# Designing a minibinder against the heat shock protein Hsp15 (HslR)

Target, ribosome-associated heat shock protein Hsp15 (HslR) from Maricaulaceae: MSDDAKDNAGVRIDIWLFRARFAKSRAVAAERIASGRIRLERQGQINPVRKPAQTVQPGDFLTLPLKSGPLRIEICALGTRRGPAAEAMALYRVVDIAGP

Starting design, an 84-residue minibinder: EKSIEELVKEAKKLLIEQIEKLKNGEPVDEAKTLKFAFDVMNKIMKERENGDDEDDDKYIEEAAELNLLIQRYEELLKKKKKAQ

Here is the predicted structure of the unmutated complex.
Amino acid sequence: MSDDAKDNAGVRIDIWLFRARFAKSRAVAAERIASGRIRLERQGQINPVRKPAQTVQPGDFLTLPLKSGPLRIEICALGTRRGPAAEAMALYRVVDIAGP
Amino acid sequence: EKSIEELVKEAKKLLIEQIEKLKNGEPVDEAKTLKFAFDVMNKIMKERENGDDEDDDKYIEEAAELNLLIQRYEELLKKKKKAQ
């Protein structure tokens, strides 16, 4: 059996969205991803994400399409489970929605 | 009985005031502020579990806006503690 798991620095985006409470379930996360409206920014390149198996890692930025406009977040941690709100909030940092 | 929208507005107002106090070197009530902000965040998350999927964007937006202010408050607190 191959023991080369996917890199330890990453997790599937559908799992991550579920852990970070951007989706109620992985199925809802997959739906949001399949719409093609989520953007992944890595090393200065911004690309659409359409595959729920796409991995994300700390330092990535995600742009989520919301009714009031895009929400940009930075991934800070991958988590281990879907925990309470405080645990979910520790997985990411909201990038400036409206500046001081 | 206040709505979640009213609670979010109150939490954001409190956080903005506390952030201004930190920038001006004024004393703040860190524990009370964060407790209220996280209590409101928990209510947003609970309401989201009871709502339908079409309302998810509303709750994600409310949570993200509140989270941004919490992050700014915590960052300023960390800087202030380092400088001391």
């Amino acid at each position: 059996m191959s023991d080369d798991a996917k890199d330890n620095a990453g997790v599937r985006i559908d799992i991550w969205l579920f852990r970070a409470r951007f989706a109620k379930s992985r199925a809802v996360a997959a739906e949001r991803i399949a719409s093609g409206r989520i953007r992944l920014e890595r090393q200065g390149q911004i690309n659409p994400v359409r595959k729920p198996a796409q991995t994300v890692q700390p330092g990535d930025f995600l742009t989520l399409p919301l009714k009031s406009g895009p929400l940009r977040i930075e991934i800070c941690a991958l988590g281990t489970r879907r925990g309470p709100a405080a645990e979910a909030m520790a997985l990411y940092r909201v990038v400036d929605i409206a500046g001081p | 009985e206040k709505s979640i929208e009213e609670l979010v507005k109150e939490a954001k107002k409190l956080l903005i005031e506390q952030i201004e106090k930190l920038k001006n070197g004024e004393p703040v009530d860190e524990a009370k502020t964060l407790k209220f902000a996280f209590d409101v965040m928990n209510k947003i998350m609970k309401e989201r579990e009871n709502g339908d999927d079409e309302d998810d964007d509303k709750y994600i937006e409310e949570a993200a806006e509140l989270n941004l202010l919490i992050q700014r408050y915590e960052e300023l607190l960390k800087k202030k503690k380092k400088a001391q």

The site on the target included a loop from R21 to K24, helix residues V28 and R32, and a strand and loop from P65 to L71. It continued across a helix carrying A85, A86, A88 and M89 to the strand from Y92 to V94. The starting binder met this mix of basic and nonpolar surface with its second and third helices and the loop between them.

All structures and outcomes here are predictions, with no measured affinities behind them. Each variant was built on the running best and compared with it.

## 1. I60->L

I60, in the binder's third helix, rested against target F22 and L66. Replacing it with leucine was predicted to be harmless, but brought no gain and was not kept. L60 touched the same residues, so this nonpolar patch appeared to accept either shape.

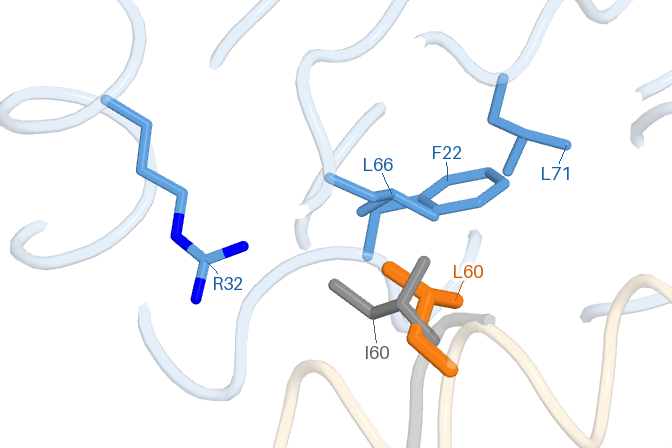
I60->L beside target F22, R32, L66 and L71, with the old side chain in gray, the new one in orange and target residues in blue. Here and below, any dashes link polar atoms that lie close in one sampled model; the text goes by what most predictions agree on, which may be fewer bonds.

## 2. D57->M and Q71->N

In the third helix, binder D57 formed a salt bridge with target R32, while Q71 lay against target R93 and V94 and hydrogen-bonded to the V94 backbone. With both substituted, the design was less likely to bind, by the model, and the starting design remained the running best. The complex could not be modelled with confidence, so there were no reliable new contacts to explain the loss or to assign it to either substitution.

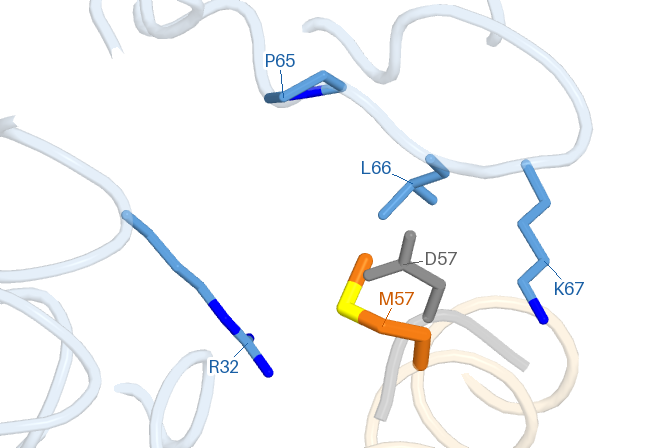
D57->M with target R32, P65, L66 and K67.

## 3. D53->E and Q71->H

Binder D53, early in the third helix, made a salt bridge with target K24, and Q71 contacted target R93 and V94. The modelled interface improved, and this variant became the running best.

E53 only grazed target K24 and V28. H71 stayed against R93 and hydrogen-bonded to the backbone of Y92. New hydrogen bonds also linked binder N67 to the target V94 backbone, and binder E54 and D57 to target K67. Better pairing with the target's exposed backbone may have helped, though neither substitution was tested alone.

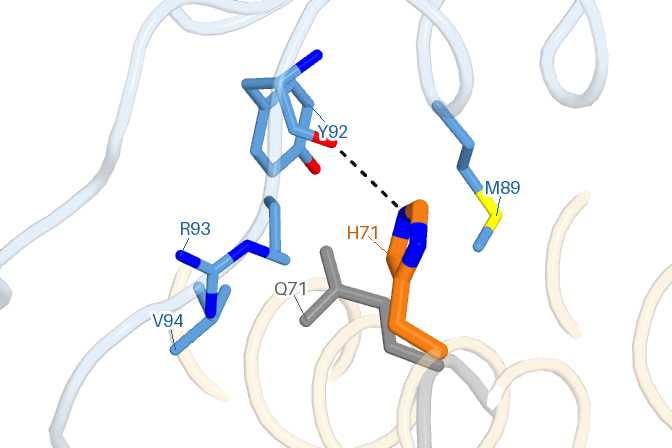
Q71->H with target M89, Y92, R93 and V94.

## 4. M45->F

M45, in the binder's second helix, sat against target R21 and A85. Phenylalanine here produced a large predicted gain and was carried forward.

F45 kept those contacts and reached target A88. Binder N42 now touched target A85 and hydrogen-bonded to its backbone, and H71 bonded to the M89 backbone, while binder E65 and L68 lost touch with target I97. Alanines leave room on a helix surface, and a broad, rigid ring probably covered that space better than flexible methionine.

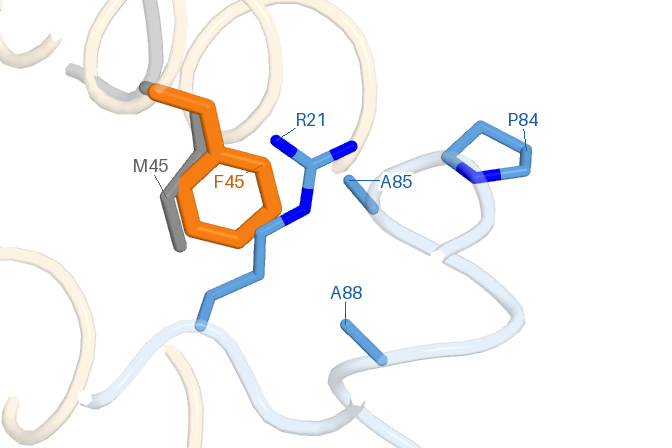
M45->F with target R21, P84, A85 and A88.

## 5. R48->F

Binder R48, in the second helix, hydrogen-bonded to the backbone of target R21 and F22, and its own backbone bonded to target K24. Predicted affinity rose with phenylalanine, giving a new running best.

F48 gave up the bonds to R21 and F22, kept the one to K24, and lay along the loop from R21 to K24. The ring likely suited the nonpolar parts of that loop, and removing a positive charge beside target R21 and K24 may also have helped.

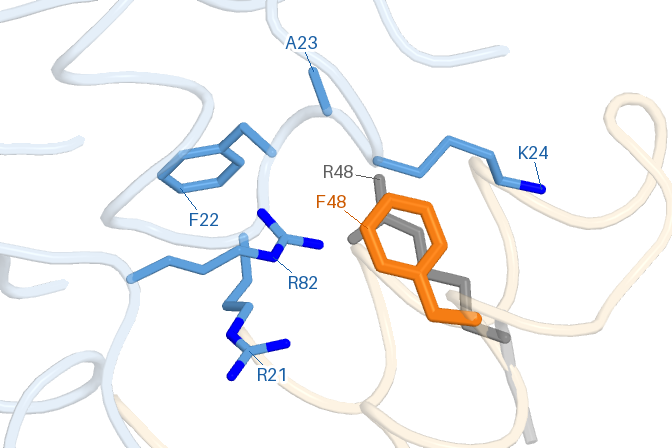
R48->F with target R21, F22, A23, K24 and R82.

## 6. E61->L

In the third helix, binder E61 hydrogen-bonded to target S68. Leucine left predicted affinity about level and was not adopted. L61 lost that bond and leaned on target L66 and I97 instead, which suggests that either the trade was even or the position mattered little.

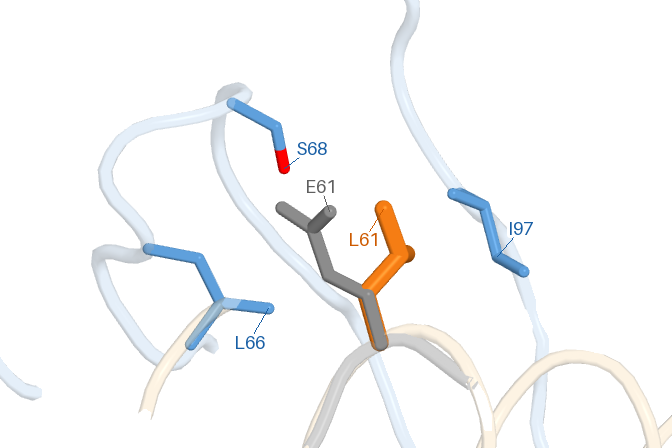
E61->L with target L66, S68 and I97.

## 7. F48->W

Binder F48 covered the target loop from R21 to K24. Enlarging it to tryptophan made no real difference to the prediction, so phenylalanine stayed. W48 kept the same contacts, while binder D56 lost a salt bridge with target K24. The loop seemed to accommodate either aromatic residue, with no benefit from the larger ring.

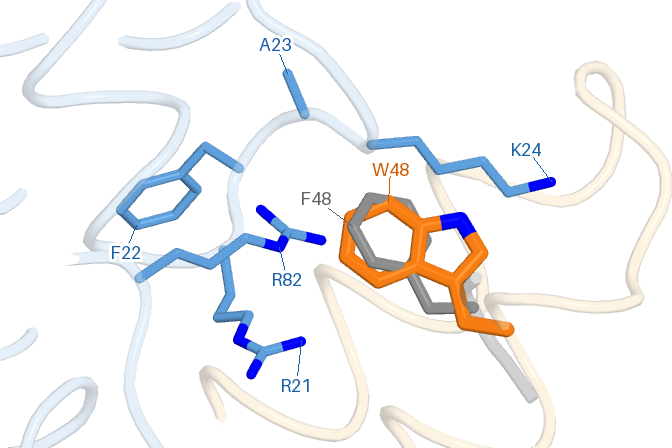
F48->W with target R21, F22, A23, K24 and R82.

## 8. M41->I and N42->D

These neighbours sat in the binder's second helix. M41 touched target A85 and M89, and N42 touched A85 and hydrogen-bonded to its backbone. The pair of substitutions was predicted to be helpful, and both entered the running best.

I41 and D42 made the same contacts as before, so the contacts did not explain the gain. Isoleucine is less flexible than methionine, and aspartate can favorably cap the start of a helix, but neither effect was isolated.

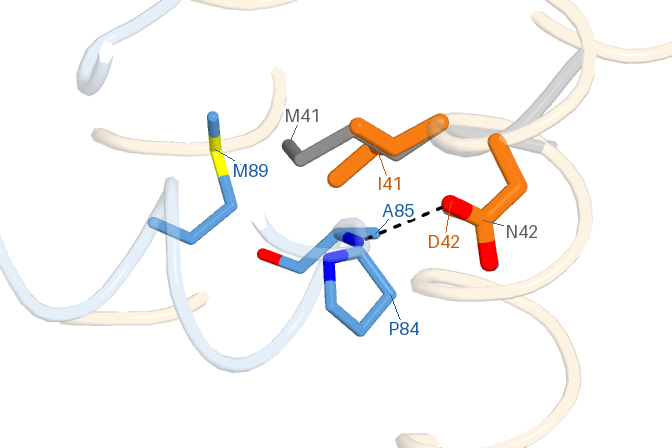
M41->I and N42->D with target P84, A85 and M89.

## 9. E49->I

Binder E49, late in the second helix, formed salt bridges with target R21 and R82. Isoleucine was predicted to be neither helpful nor harmful, and the running best stood. I49 lost the bridges and rested on target K24. Salt bridges exposed to water often contribute little, which may have been the case here.

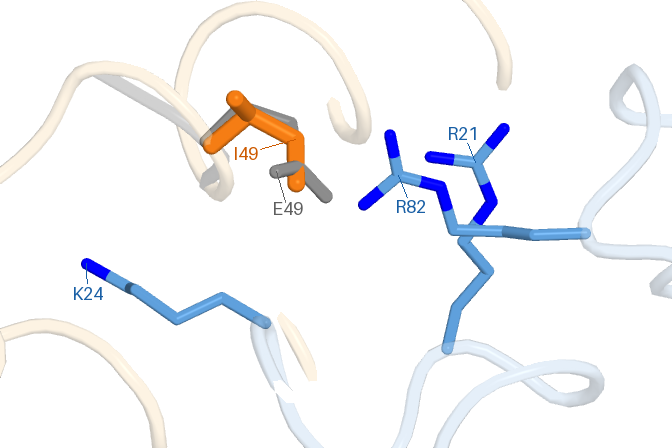
E49->I with target R21, K24 and R82.

## 10. E54->W and L68->F

In the third helix, the backbone of binder E54 hydrogen-bonded to target K67, and L68 touched target V94. The modelled interface held about steady, and neither substitution was retained. W54 found no lasting contact with the target, and F68 touched V94 as leucine had. The added bulk apparently covered no useful new surface.

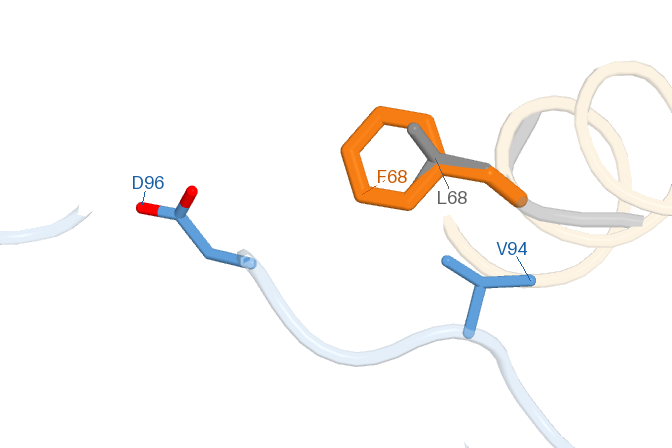
L68->F with target V94 and D96.

## 11. E61->T

In the running best, binder E61 lay against target L66 and hydrogen-bonded to S68. Threonine gave neither a predicted gain nor a loss and was set aside. T61 preserved the bond to S68 without touching L66. Together with the leucine variant, this suggested that position 61 did not need a negative charge.

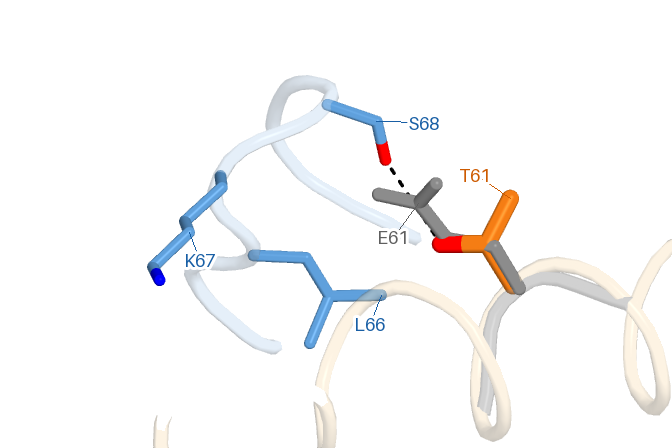
E61->T with target L66, K67 and S68.

## 12. F38->L and E75->K

Binder F38, in the second helix, covered target A85, A86 and M89, while E75, in the third, only brushed target R93. The variant was about as likely to bind as the running best, by the model, and did not replace it. L38 kept the alanine contacts but no longer reached M89, and K75 made no consistent contact. Binder I41 and F45 may have covered M89 well enough already.

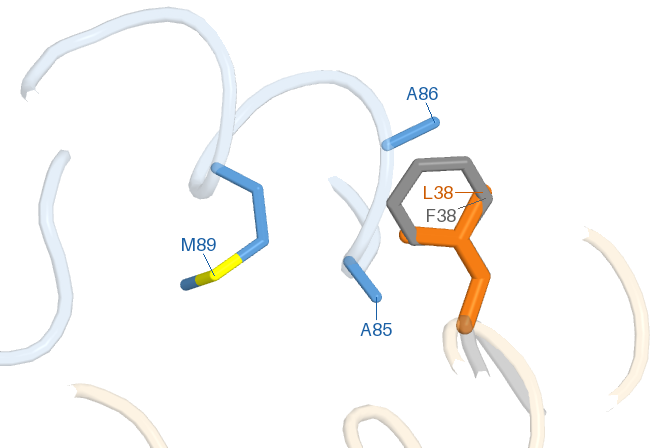
F38->L with target A85, A86 and M89.

## 13. D56->Q

Binder D56, in the third helix, lay against target K24 and formed a salt bridge with it. Predicted affinity hardly moved with glutamine, and aspartate was retained. Q56 still touched K24 but could not pair with its charge, so this bridge also seemed dispensable.

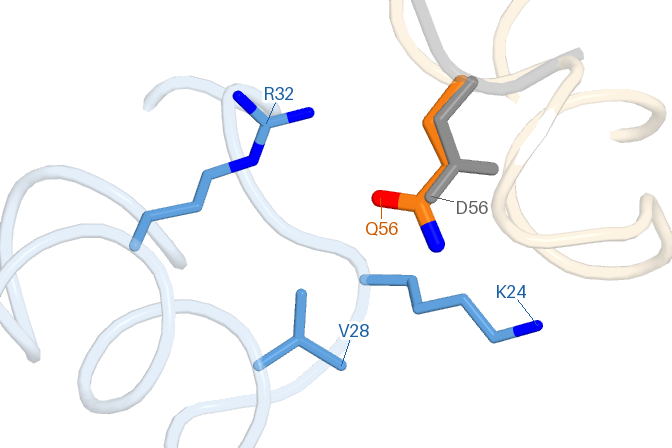
D56->Q with target K24, V28 and R32.

## 14. E49->D

Binder E49 paired with target R21 and R82. Shortening it to aspartate was predicted to be harmless, with no gain to carry forward. D49 kept the salt bridges, while binder E53 came near the like-charged target E31. As isoleucine had done equally well, position 49 appeared insensitive to both shape and charge.

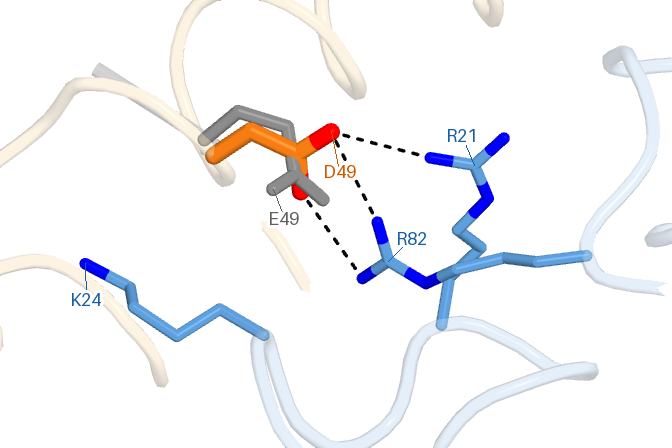
E49->D with target R21, K24 and R82.

## 15. D56->N and N67->T

Binder D56 was paired with target K24. N67, midway along the third helix, nestled against target M89, Y92 and V94 and hydrogen-bonded to their backbone. The modelled interface deteriorated sharply, and the variant was dropped.

N56 hydrogen-bonded to K24 in place of the salt bridge. T67 touched the same residues as asparagine but made none of its hydrogen bonds, and binder H71 lost its bond to target Y92. Binder F38 and F45 lost contact with target A85 and M89, respectively, although F48 gained F22 and I70 gained M89. Since glutamine had been tolerated at 56, position 67 was the likelier cause, but this variant could not separate them.

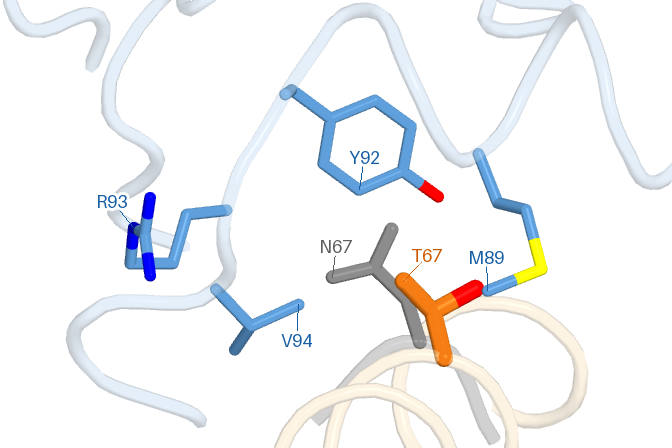
N67->T with target M89, Y92, R93 and V94.

## 16. D57->G and R72->K

Binder D57 formed a salt bridge with target R32, touched L66 and K67, and hydrogen-bonded to the K67 backbone. R72, further along the third helix, had no persistent target contact. The prediction was essentially unchanged, so neither substitution was kept.

Neither G57 nor K72 held a contact with the target. D57 therefore looked dispensable in this design, which cautions against blaming the predicted loss in variant 2 simply on the missing R32 salt bridge.

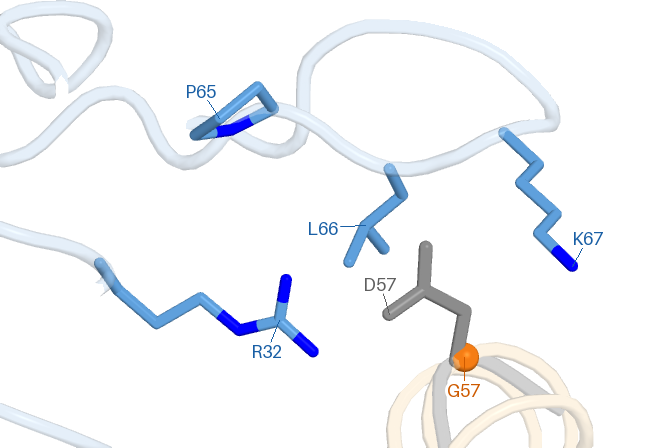
D57->G with target R32, P65, L66 and K67.

## 17. E61->D

Binder E61 contacted target L66 and S68. With aspartate, the modelled interface neither improved nor deteriorated, and E61 remained. The shorter D61 kept the hydrogen bond to S68 and lost touch with L66. Acidic, small polar and nonpolar residues had all fared alike here, pointing to a permissive position.

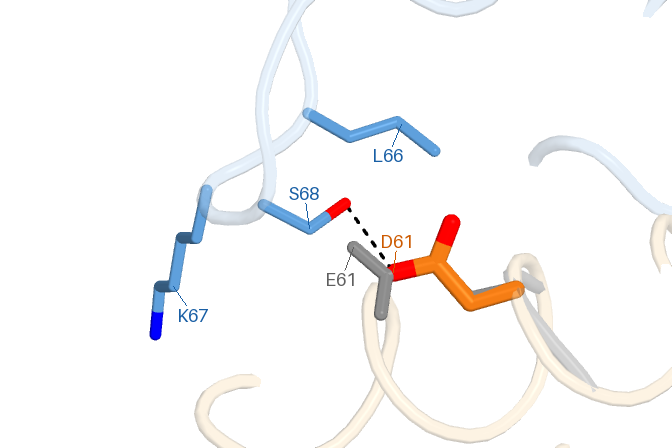
E61->D with target L66, K67 and S68.

## 18. N67->S

Binder N67 hydrogen-bonded to the backbone of target M89, Y92 and V94. Predicted affinity fell with serine, and the running best was unchanged.

S67 made only faint contact with those residues, and binder H71 lost its bonds to the M89 and Y92 backbone. An asparagine amide can both donate and accept hydrogen bonds, and the shorter hydroxyl side chains of serine and threonine probably could not span the same backbone groups. This single substitution supported the suspicion about position 67 in variant 15.

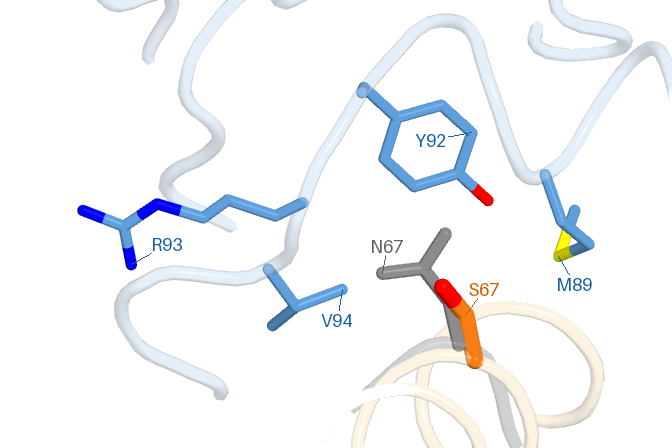
N67->S with target M89, Y92, R93 and V94.

## 19. E49->A and L68->F

Binder E49 bridged to target R21 and R82, and L68 rested on target V94. The combination came out roughly even in the prediction and was not adopted. A49 only skimmed target K24, while F68 touched V94 and extended to I97. The result again suggested that the salt bridges at 49 were optional and that a ring at 68 added little.

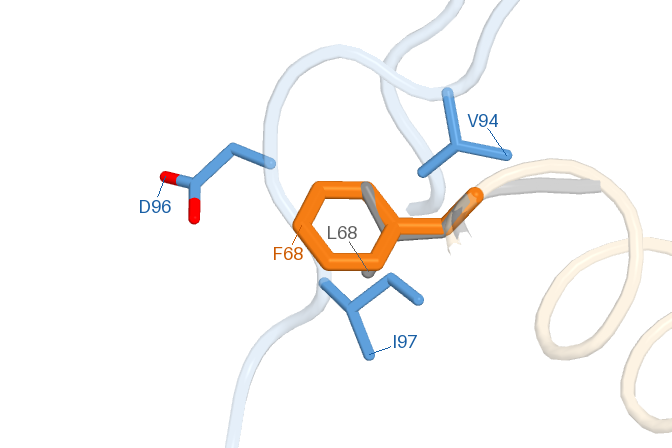
L68->F with target V94, D96 and I97.

## The best design and what the predictions favor

The best design overall was variant 8, a large predicted gain over the start, with a confidently modelled interface. It carried M41->I, N42->D, M45->F, R48->F, D53->E and Q71->H.

Final sequence: EKSIEELVKEAKKLLIEQIEKLKNGEPVDEAKTLKFAFDVIDKIFKEFENGDEEDDDKYIEEAAELNLLIHRYEELLKKKKKAQ

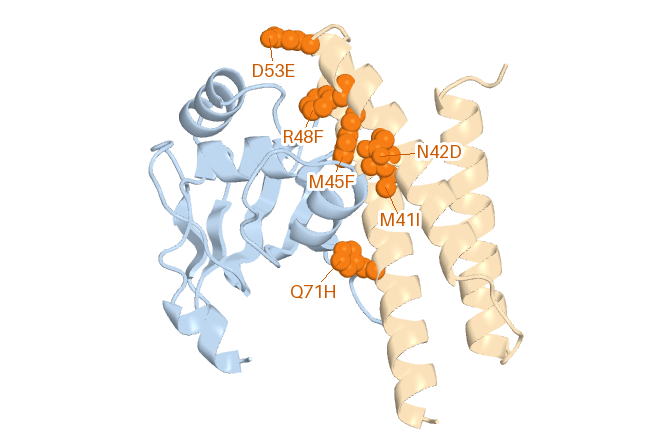
The whole final complex, with the target in pale blue, the binder in pale orange and side chains that differ from the start as orange spheres.

The predictions favored aromatic residues on the binder's second helix: phenylalanine at 45, against target R21, A85, A88 and M89, and phenylalanine or tryptophan at 48, along the target loop from R21 to K24. Beside them, I41 and D42 were favored as a pair at target A85. On the third helix, they favored asparagine at 67, bonded to the backbone of target M89, Y92 and V94. Neighbouring H71 bonded to the same stretch, though its benefit was seen only together with E53.

Binder positions 38, 60 and 68 accepted the other nonpolar residues tried. Despite the target's many basic residues, the acids at binder positions 49, 56, 57 and 61 could each be replaced with little predicted effect. The predictions argued against combining M57 with N71 and, most clearly, against replacing N67 with a short hydroxyl side chain.